The target was large ribosomal subunit protein bL21: MSYAIVQISGKQYKVSEGDKITVARLEAEEGETVKITDVLLASNGTDVKIGEPLVAGAEVSIRITEHNRAPKIRVAKFKSKSKYRKVNGHKQLQTLVEVIKIKA

The starting binder was a nanobody (VHH), numbered sequentially along its chain: QVQLAETGGGLVQPGGARTLSCAASESSIKFILMGWYRQAPGKPRELVAEINSYGRTKYGDSLKGRFTISRDNAANTVNLQMNNLAPEDTALYYCNAEEGKPHYYIEYWGQGTQVTVSS

In silico complex, binder last:
């Protein structure tokens, strides 16, 4: 029922408690909890707080579950070119997280 | 990887005193906040005390001024002096610390130390 919209590394995510999502790489280690304070909007199911630009006092707790998802190997039509994709590894810098708590 | 290690728990008589101590494994990290939480069986975890890097403190509502938090920033330790202990203070006490980053902070927890107040 409750959800928030948060900003992480310039990208926005709609999150609810229990969600498992992939975000831009965070500096915390696996198993550690990160508290995101860049909350743009928060809802408890009946009331919505809209940030101007941030909702004061709001935070979202997430747990780091994994860094750097293994690349999905395309079966593929681009086999000879796939080795250069690692040079542009920005898309490989990702963190899988679980949303633990939304405080608004 | 940062680890928080609590010490000072154990069995104590009513009216007694205890000092809990918590040390962080990384002395070079500057924590913006350190503190103590507790959880009695069947109850939610609650704030006992927290202290920021400038020494500002906050205490849980139910403590009636019996507890004092302090920290040593150079050693990255936080202590909780508990006085006039009563059976309702029986709980698992957890050390907590927060490390600041530009747009978020990282929260660390210890494994907890048991304080048991018996007659």
């Amino acid at each position: 029922m409750s959800y928030a919209i948060v900003q992480i590394s310039g990208k926005q995510y709609k999150v609810s408690e229990g969600d498992k999502i992939t975000v831009a790489r965070l500096e915390a280690e696996e198993g550690e909890t990160v508290k995101i304070t860049d909350v743009l909007l928060a809802s408890n199911g009946t009331d919505v707080k809209i940030g101007e630009p941030l909702v004061a006092g709001a935070e979202v707790s997430i747990r780091i579950t994994e860094h750097n998802r293994a690349p999905k190997i395309r079966v593929a039509k681009f086999k000879s070119k796939s080795k250069y994709r690692k040079v542009n590894g920005h898309k490989q810098l990702q963190t899988l997280v679980e949303v633990i708590k939304i405080k608004a | 990887q940062v680890q928080l290690a609590e010490t000072g728990g154990g069995l104590v008589q009513p009216g007694g005193a205890r000092t809990l101590s918590c040390a962080a494994s990384e002395s070079s990290i500057k924590f913006i906040l350190m503190g103590w939480y507790r959880q009695a069986p069947g109850k939610p975890r609650e704030l006992v005390a927290e202290i920021n890097s400038y020494g500002r403190t906050k205490y849980g509502d139910s403590l009636k001024g019996r507890f004092t938090i302090s920290r040593d920033n150079a050693a990255n330790t936080v202590n909780l002096q508990m006085n006039n202990l009563a059976p309702e203070d029986t709980a698992l006490y957890y050390c907590n610390a927060e490390e600041g980053k530009p747009h978020y902070y990282i929260e660390y927890w210890g494994q907890g130390t048991q304080v048991t107040v018996s007659s």

All structures and binding outcomes here are computed predictions, with no experimental measurements behind them.

The first candidate was His103→Arg, in the binder's CDR3, where histidine hydrogen-bonded to the target's Asp38. Applied to the starting design, the change was predicted to disfavor binding. The variant could not be placed reliably on the target. Arginine ordinarily pairs well with aspartate, so local chemistry did not explain the result.

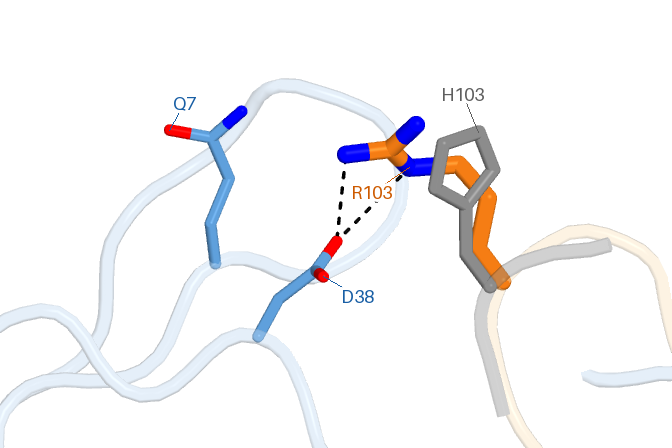
His103→Arg near the target's Gln7 and Asp38, with the old side chain gray, the new one orange and target residues blue. The close-ups each come from a single predicted structure, whose polar contacts are dashed; the text follows the consensus of the predictions, so the two can differ.

Next came Lys101→Ala, at a CDR3 lysine that lay against the target's Glu27 and formed a salt bridge with it. This variant was predicted to engage the target less strongly than the working design, still the starting sequence. Its placement was uncertain, plausibly because alanine has neither the reach nor the charge to hold that glutamate.

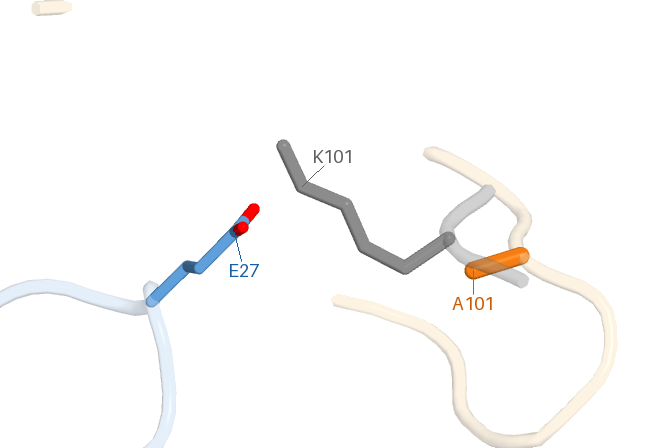
Lys101→Ala beside the target's Glu27.

His103→Arg/Tyr105→Leu changed the Asp38 partner together with a CDR3 tyrosine. Tyr105 paired backbone to backbone with the target's Lys35, rested against Lys35 and Thr37, and hydrogen-bonded to Glu59. The computed verdict was destabilizing for binding. No dependable bound structure emerged, so in this background the leucine did not rescue the arginine.

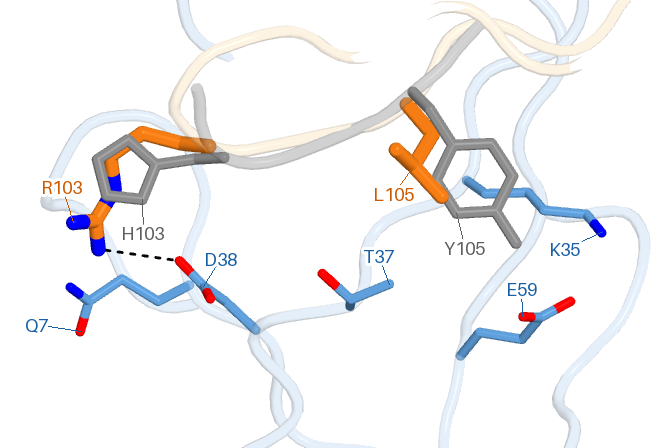
His103→Arg/Tyr105→Leu with the target's Lys35, Thr37, Asp38 and Glu59.

Tyr105→Leu/Ile106→Phe altered the same tyrosine and its neighbor, an isoleucine nestled against the target's Ala28 and Glu32. Predicted association was disfavored relative to the working design, and the binding geometry was unresolved. A phenyl ring may have been awkward in the isoleucine's space, but the two effects could not be separated.

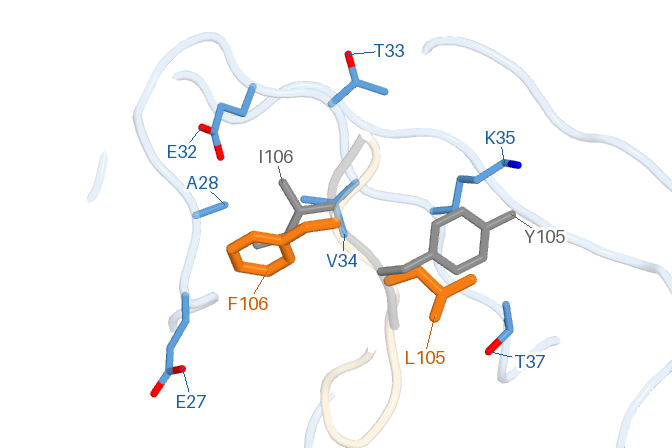
Tyr105→Leu/Ile106→Phe with the target's Ala28, Glu32, Lys35 and Thr37.

Tyr105→Val/Ile106→Phe revisited those two positions, which faced the target's Lys35 and Ala28 respectively. The pair was modelled as disfavoring binding, again without a trustworthy placement. Valine generally suits extended backbones, but that was evidently not enough alongside the phenylalanine.

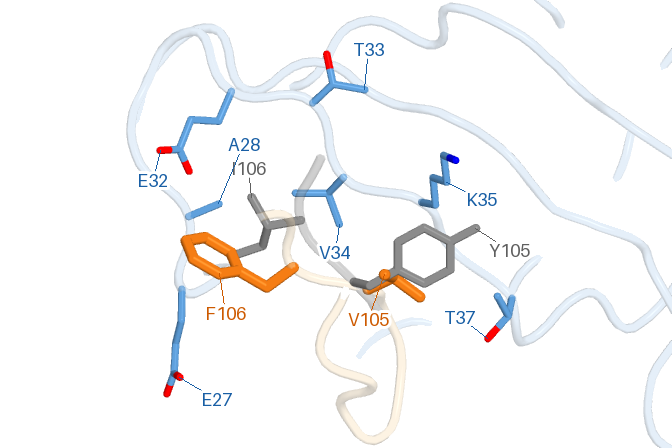
Tyr105→Val/Ile106→Phe with the target's Ala28, Glu32, Lys35 and Thr37.

Tyr105→Trp/Glu107→Tyr changed both CDR3 residues that paired with the backbone of a target strand. Glu107 made its backbone bond to Thr33, lay against Thr33 and Lys35, and salt-bridged to Lys35. The variant was expected to bind less strongly than the working design. Its position on the target stayed unclear, and losing the charge opposite Lys35 was one possible cause.

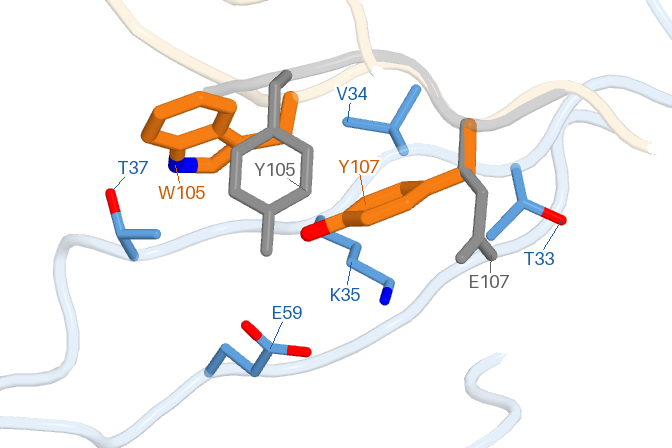
Tyr105→Trp/Glu107→Tyr laid onto the earlier design's pose, with the target's Thr33, Lys35, Thr37 and Glu59.

Tyr105→Leu was then tried alone, replacing the ring that touched the target's Lys35 and Thr37 and reached Glu59. The prediction was destabilizing for binding, with no settled complex. The starting interface may have relied on the tyrosine's broad surface or its hydroxyl. This also meant that the earlier leucine pairs could not be blamed on their other change alone.

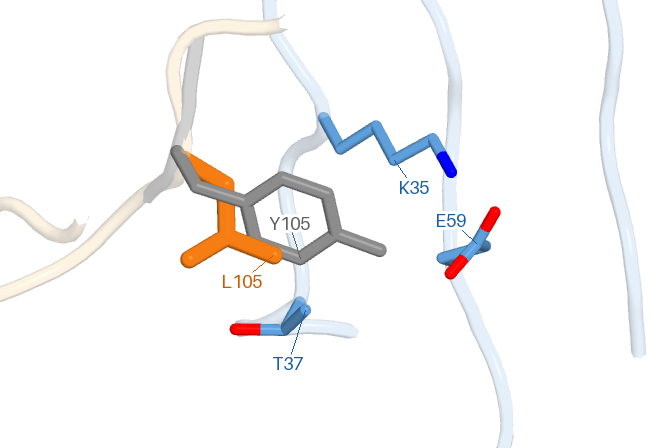
Tyr105→Leu with the target's Lys35, Thr37 and Glu59.

Tyr108→Val replaced a CDR3 ring that leaned on the target's Glu32. Association was predicted to be less favorable than for the working design, and the variant did not dock convincingly. Short, uncharged valine probably had little to offer that glutamate.

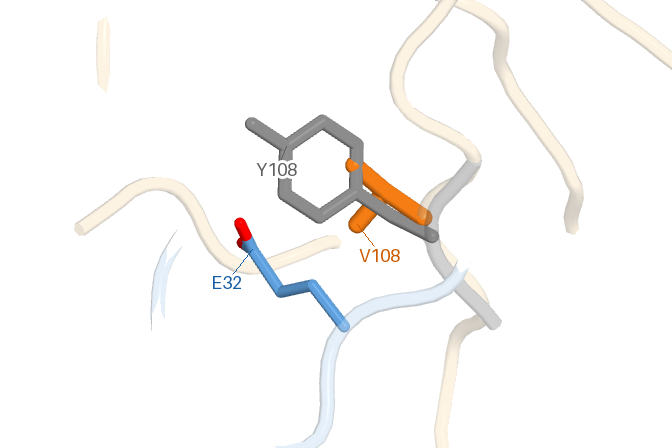
Tyr108→Val beside the target's Glu32.

Tyr105→Met/Glu107→Thr returned to the two binder residues flanking the target's Lys35. Together the changes were predicted to disfavor binding. No new contacts could be assigned with confidence. Threonine cannot supply glutamate's salt bridge, though the loss of the tyrosine could also have mattered.

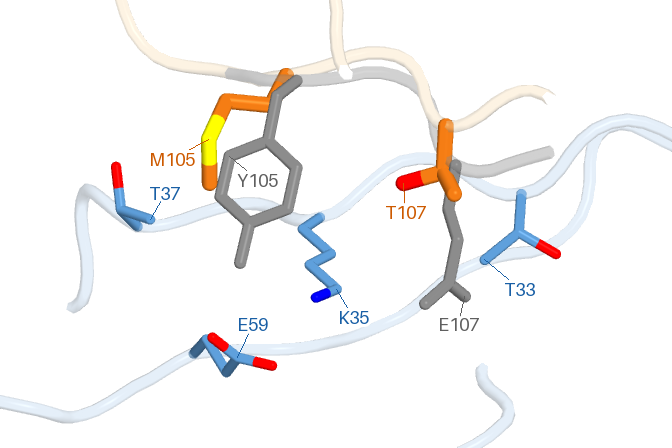
Tyr105→Met/Glu107→Thr with the target's Thr33, Lys35, Thr37 and Glu59.

Glu98→Asp/Tyr108→Lys changed a CDR3 glutamate that salt-bridged to the target's Lys35, along with the tyrosine on Glu32. The variant was predicted to engage the target far more strongly, and it became the working design. Asp98 kept the salt bridge and now also sat snugly against Lys35, while Lys108 kept the contact with Glu32 and added a salt bridge. Elsewhere, Ile106 gained contact with the target's Glu27, and Tyr105 lost its hydrogen bond to Glu59. Better charge matching was the likely reason, although neither change was tested alone.

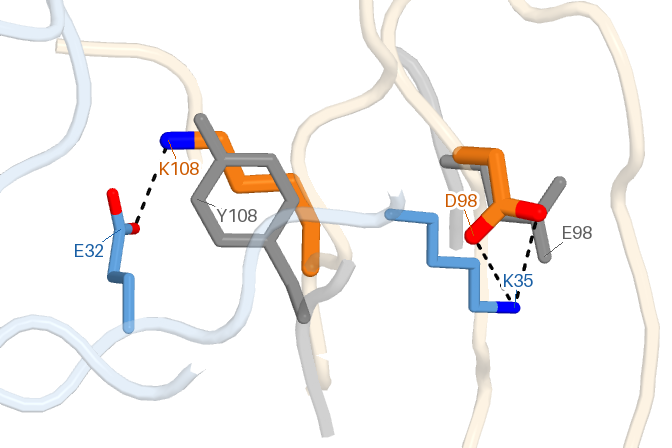
Glu98→Asp/Tyr108→Lys with the target's Glu32 and Lys35.

Tyr104→Ile/Glu107→Met replaced the acid at 107, a partner of the target's Lys35, and another CDR3 tyrosine. Tyr104 lay against the target's Leu26, Val34 and Ile36 and hydrogen-bonded to the backbone of Glu27. The computed verdict was strongly destabilizing for binding, and no reliable arrangement was found. Both replacements were hydrophobic, but they gave up an aromatic ring, a hydroxyl and a charge, any of which could have counted.

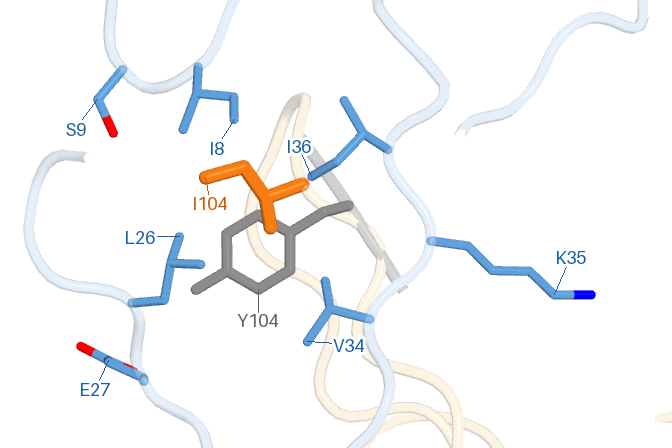
Tyr104→Ile with the target's Leu26, Glu27, Val34 and Ile36.

Ile106→Leu swapped isomers at a residue now touching the target's Glu27, Ala28 and Glu32. Predicted association was heavily disfavored relative to the working design. Leucine only grazed target residues Ala28, Glu32, Thr33 and Val34. Lys101 also lost its contact and salt bridge with Glu27, and His103 lost its bond to Asp38. Isoleucine's β-branched shape therefore seemed to help seat the surrounding loop.

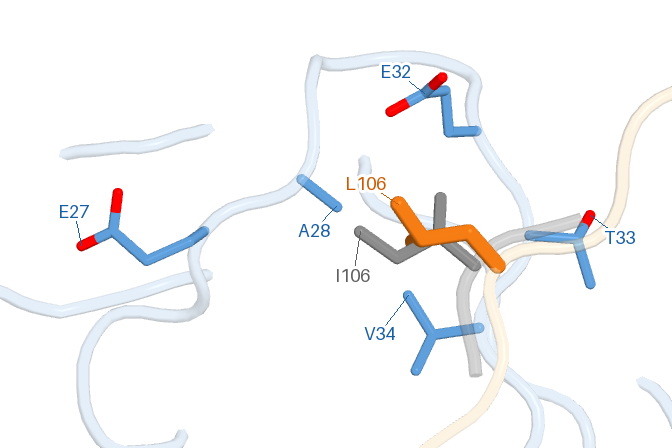
Ile106→Leu with the target's Glu27, Ala28, Glu32, Thr33 and Val34.

Lys101→Arg/Lys108→Tyr changed the lysines salt-bridged to the target's Glu27 and Glu32. Applied to the working design, the pair was predicted to disfavor binding sharply. Each new residue made only slight contact with its glutamate, and Ile106 lost touch with Glu27. Losing both salt bridges probably explained the drop, but with 108 reverted at the same time, arginine's share was unknown.

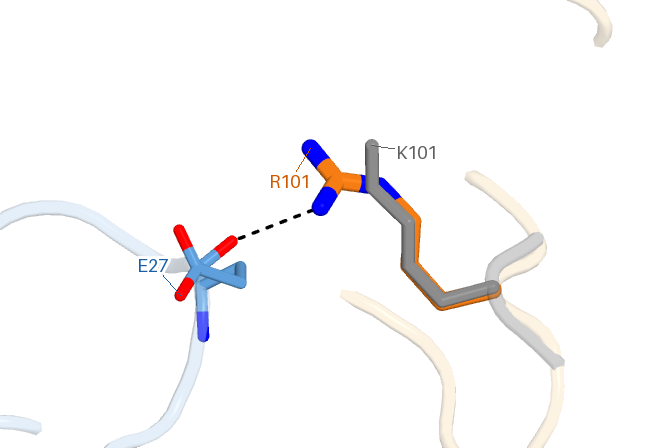
Lys101→Arg beside the target's Glu27.

Ile32→Pro changed a residue in the binder's CDR1 that had no consistent contact with the target. The variant was predicted to bind more strongly than the working design and was carried forward. Proline made no consistent contact either, so the contacts did not explain the gain. It may have helped indirectly by stiffening the binder's backbone.

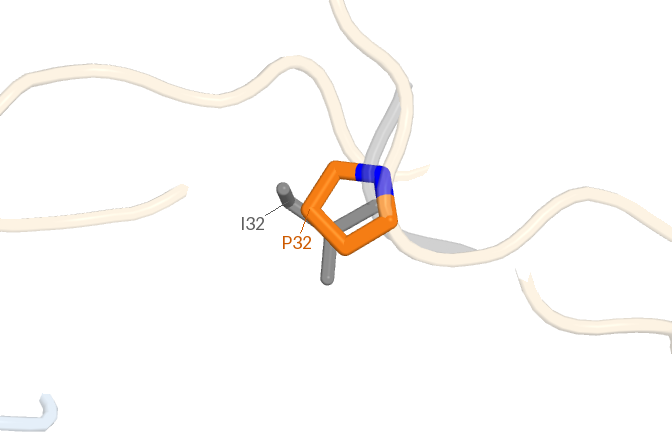
Ile32→Pro, with no target residue close enough to be drawn.

Tyr104→Asn replaced the ring that covered the target's Leu26, Val34 and Ile36 and bonded to the Glu27 backbone. The prediction was severely destabilizing for binding, and the binder's placement became uncertain. Asparagine can hydrogen-bond, but it was probably too short and polar to cover this hydrophobic patch.

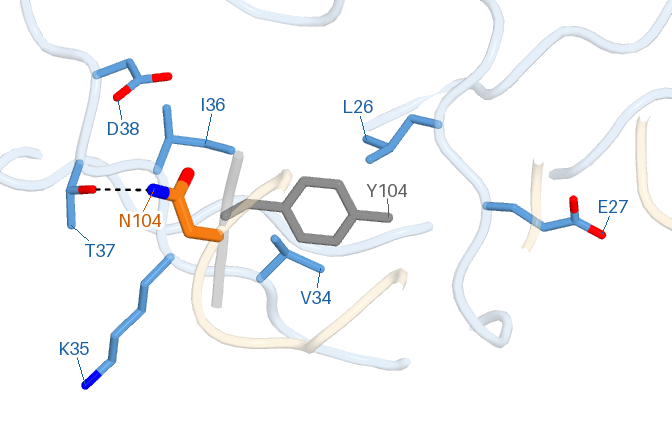
Tyr104→Asn with the target's Leu26, Glu27, Val34 and Ile36.

Asp98→His/Tyr105→Asp removed the acid salt-bridged to the target's Lys35 and put one in place of the tyrosine lying on Lys35 and Thr37. Modelled association was much less favorable than for the working design. His98 still touched Lys35 but formed no salt bridge, and Asp105 kept only the backbone bond. An acid at 105 apparently replaced neither the charge at 98 nor the tyrosine's packing.

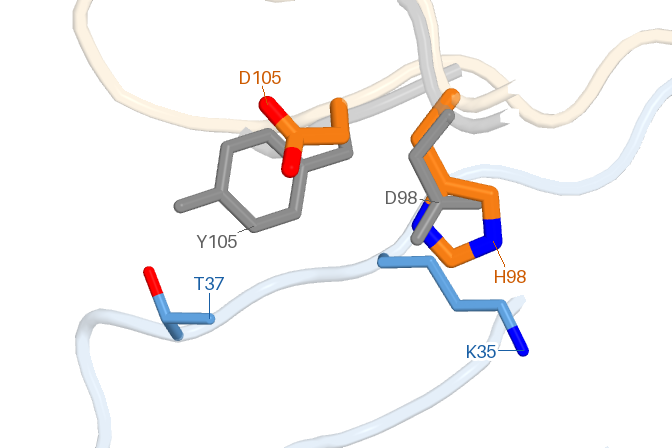
Asp98→His/Tyr105→Asp with the target's Lys35 and Thr37.

Tyr105→Asn/Ile106→Lys changed the tyrosine on the target's Lys35 and Thr37 and the isoleucine on Glu27 and Ala28. The pair was predicted to disfavor binding strongly, and it yielded no credible bound structure. Lysine might have seemed a match for the nearby target glutamates, but the lost nonpolar packing at one or both positions probably mattered more.

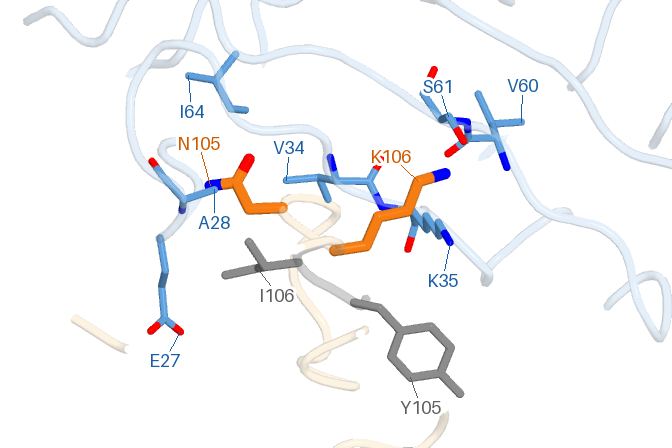
Tyr105→Asn/Ile106→Lys laid onto the earlier design's pose, with the target's Glu27, Ala28, Val34 and Lys35.

His103→Arg/Tyr105→Leu was tried again, now alongside Pro32, Asp98 and Lys108. His103 still hydrogen-bonded to the target's Asp38, and Tyr105 still lay on Lys35 and Thr37. This variant was predicted to engage the target more strongly than the working design and replaced it. Arg103 formed a salt bridge with Asp38, and Leu105 kept both the backbone bond and the packing with Lys35. The contact with Thr37 went, as did Tyr104's with Ile36.

The same pair had fared worse in the starting sequence. Perhaps the better-anchored loop could now exploit the arginine, and the tyrosine was cheaper to lose with its Glu59 bond already gone. The gain could not be assigned to either change alone.

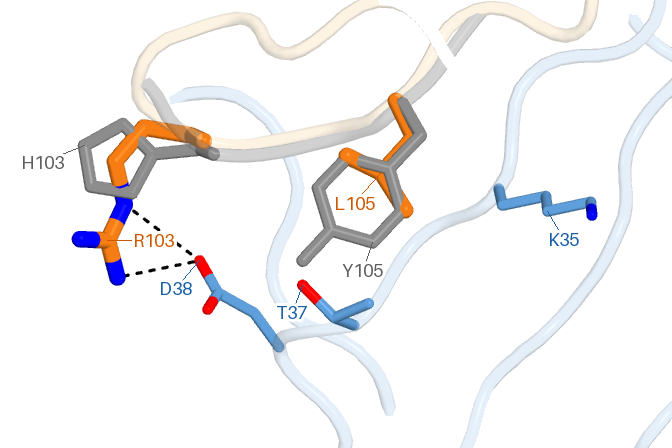
His103→Arg/Tyr105→Leu with the target's Lys35, Thr37 and Asp38.

Ile106→Glu put an acid in place of the side chain resting on the target's Glu27 and Ala28. The computed verdict was strongly destabilizing for binding, with no dependable complex. Glutamate likely gave up the close nonpolar fit while facing repulsion from the target's Glu27, Glu29 and Glu32.

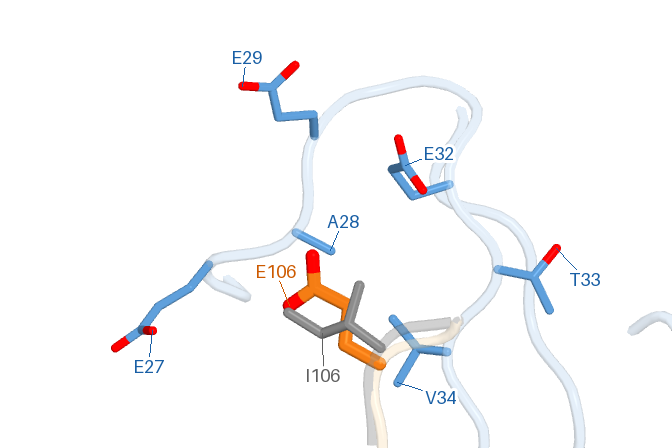
Ile106→Glu with the target's Glu27, Ala28, Glu29 and Glu32.

The best design overall carried Ile32→Pro/Glu98→Asp/His103→Arg/Tyr105→Leu/Tyr108→Lys. It had a confidently modelled interface and was predicted to bind far better than the start.

Its sequence was: QVQLAETGGGLVQPGGARTLSCAASESSIKFPLMGWYRQAPGKPRELVAEINSYGRTKYGDSLKGRFTISRDNAANTVNLQMNNLAPEDTALYYCNADEGKPRYLIEKWGQGTQVTVSS

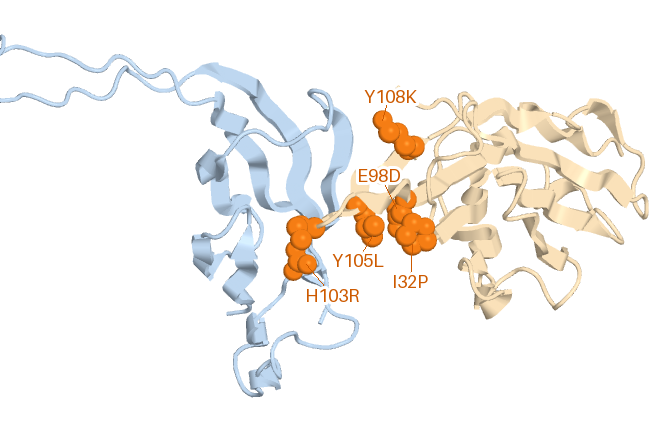
The whole final complex, with the target pale blue, the binder pale orange and the side chains that differ from the start as orange spheres.

Overall, the predictions favored a CDR3 that paired its backbone at 105 and 107 with the target's Lys35 and Thr33 and matched the surrounding charges. That meant acids at 98 and 107 for the target's Lys35, lysines at 101 and 108 for Glu27 and Glu32, and arginine at 103 for Asp38. They also favored tyrosine at 104 over the target's Leu26 and Val34, isoleucine at 106 against Glu27 and Ala28, and a nonpolar surface at 105 against Lys35. Outside CDR3, the binder's Gln1 touched and hydrogen-bonded to the target's Glu29, and Pro32 helped without a steady contact.

The predictions argued against giving up those charge pairs, putting small polar residues at 104 or 105, or replacing Ile106, even with leucine. Arg103 and Leu105 were favored only as a pair, and only once Pro32, Asp98 and Lys108 were in place.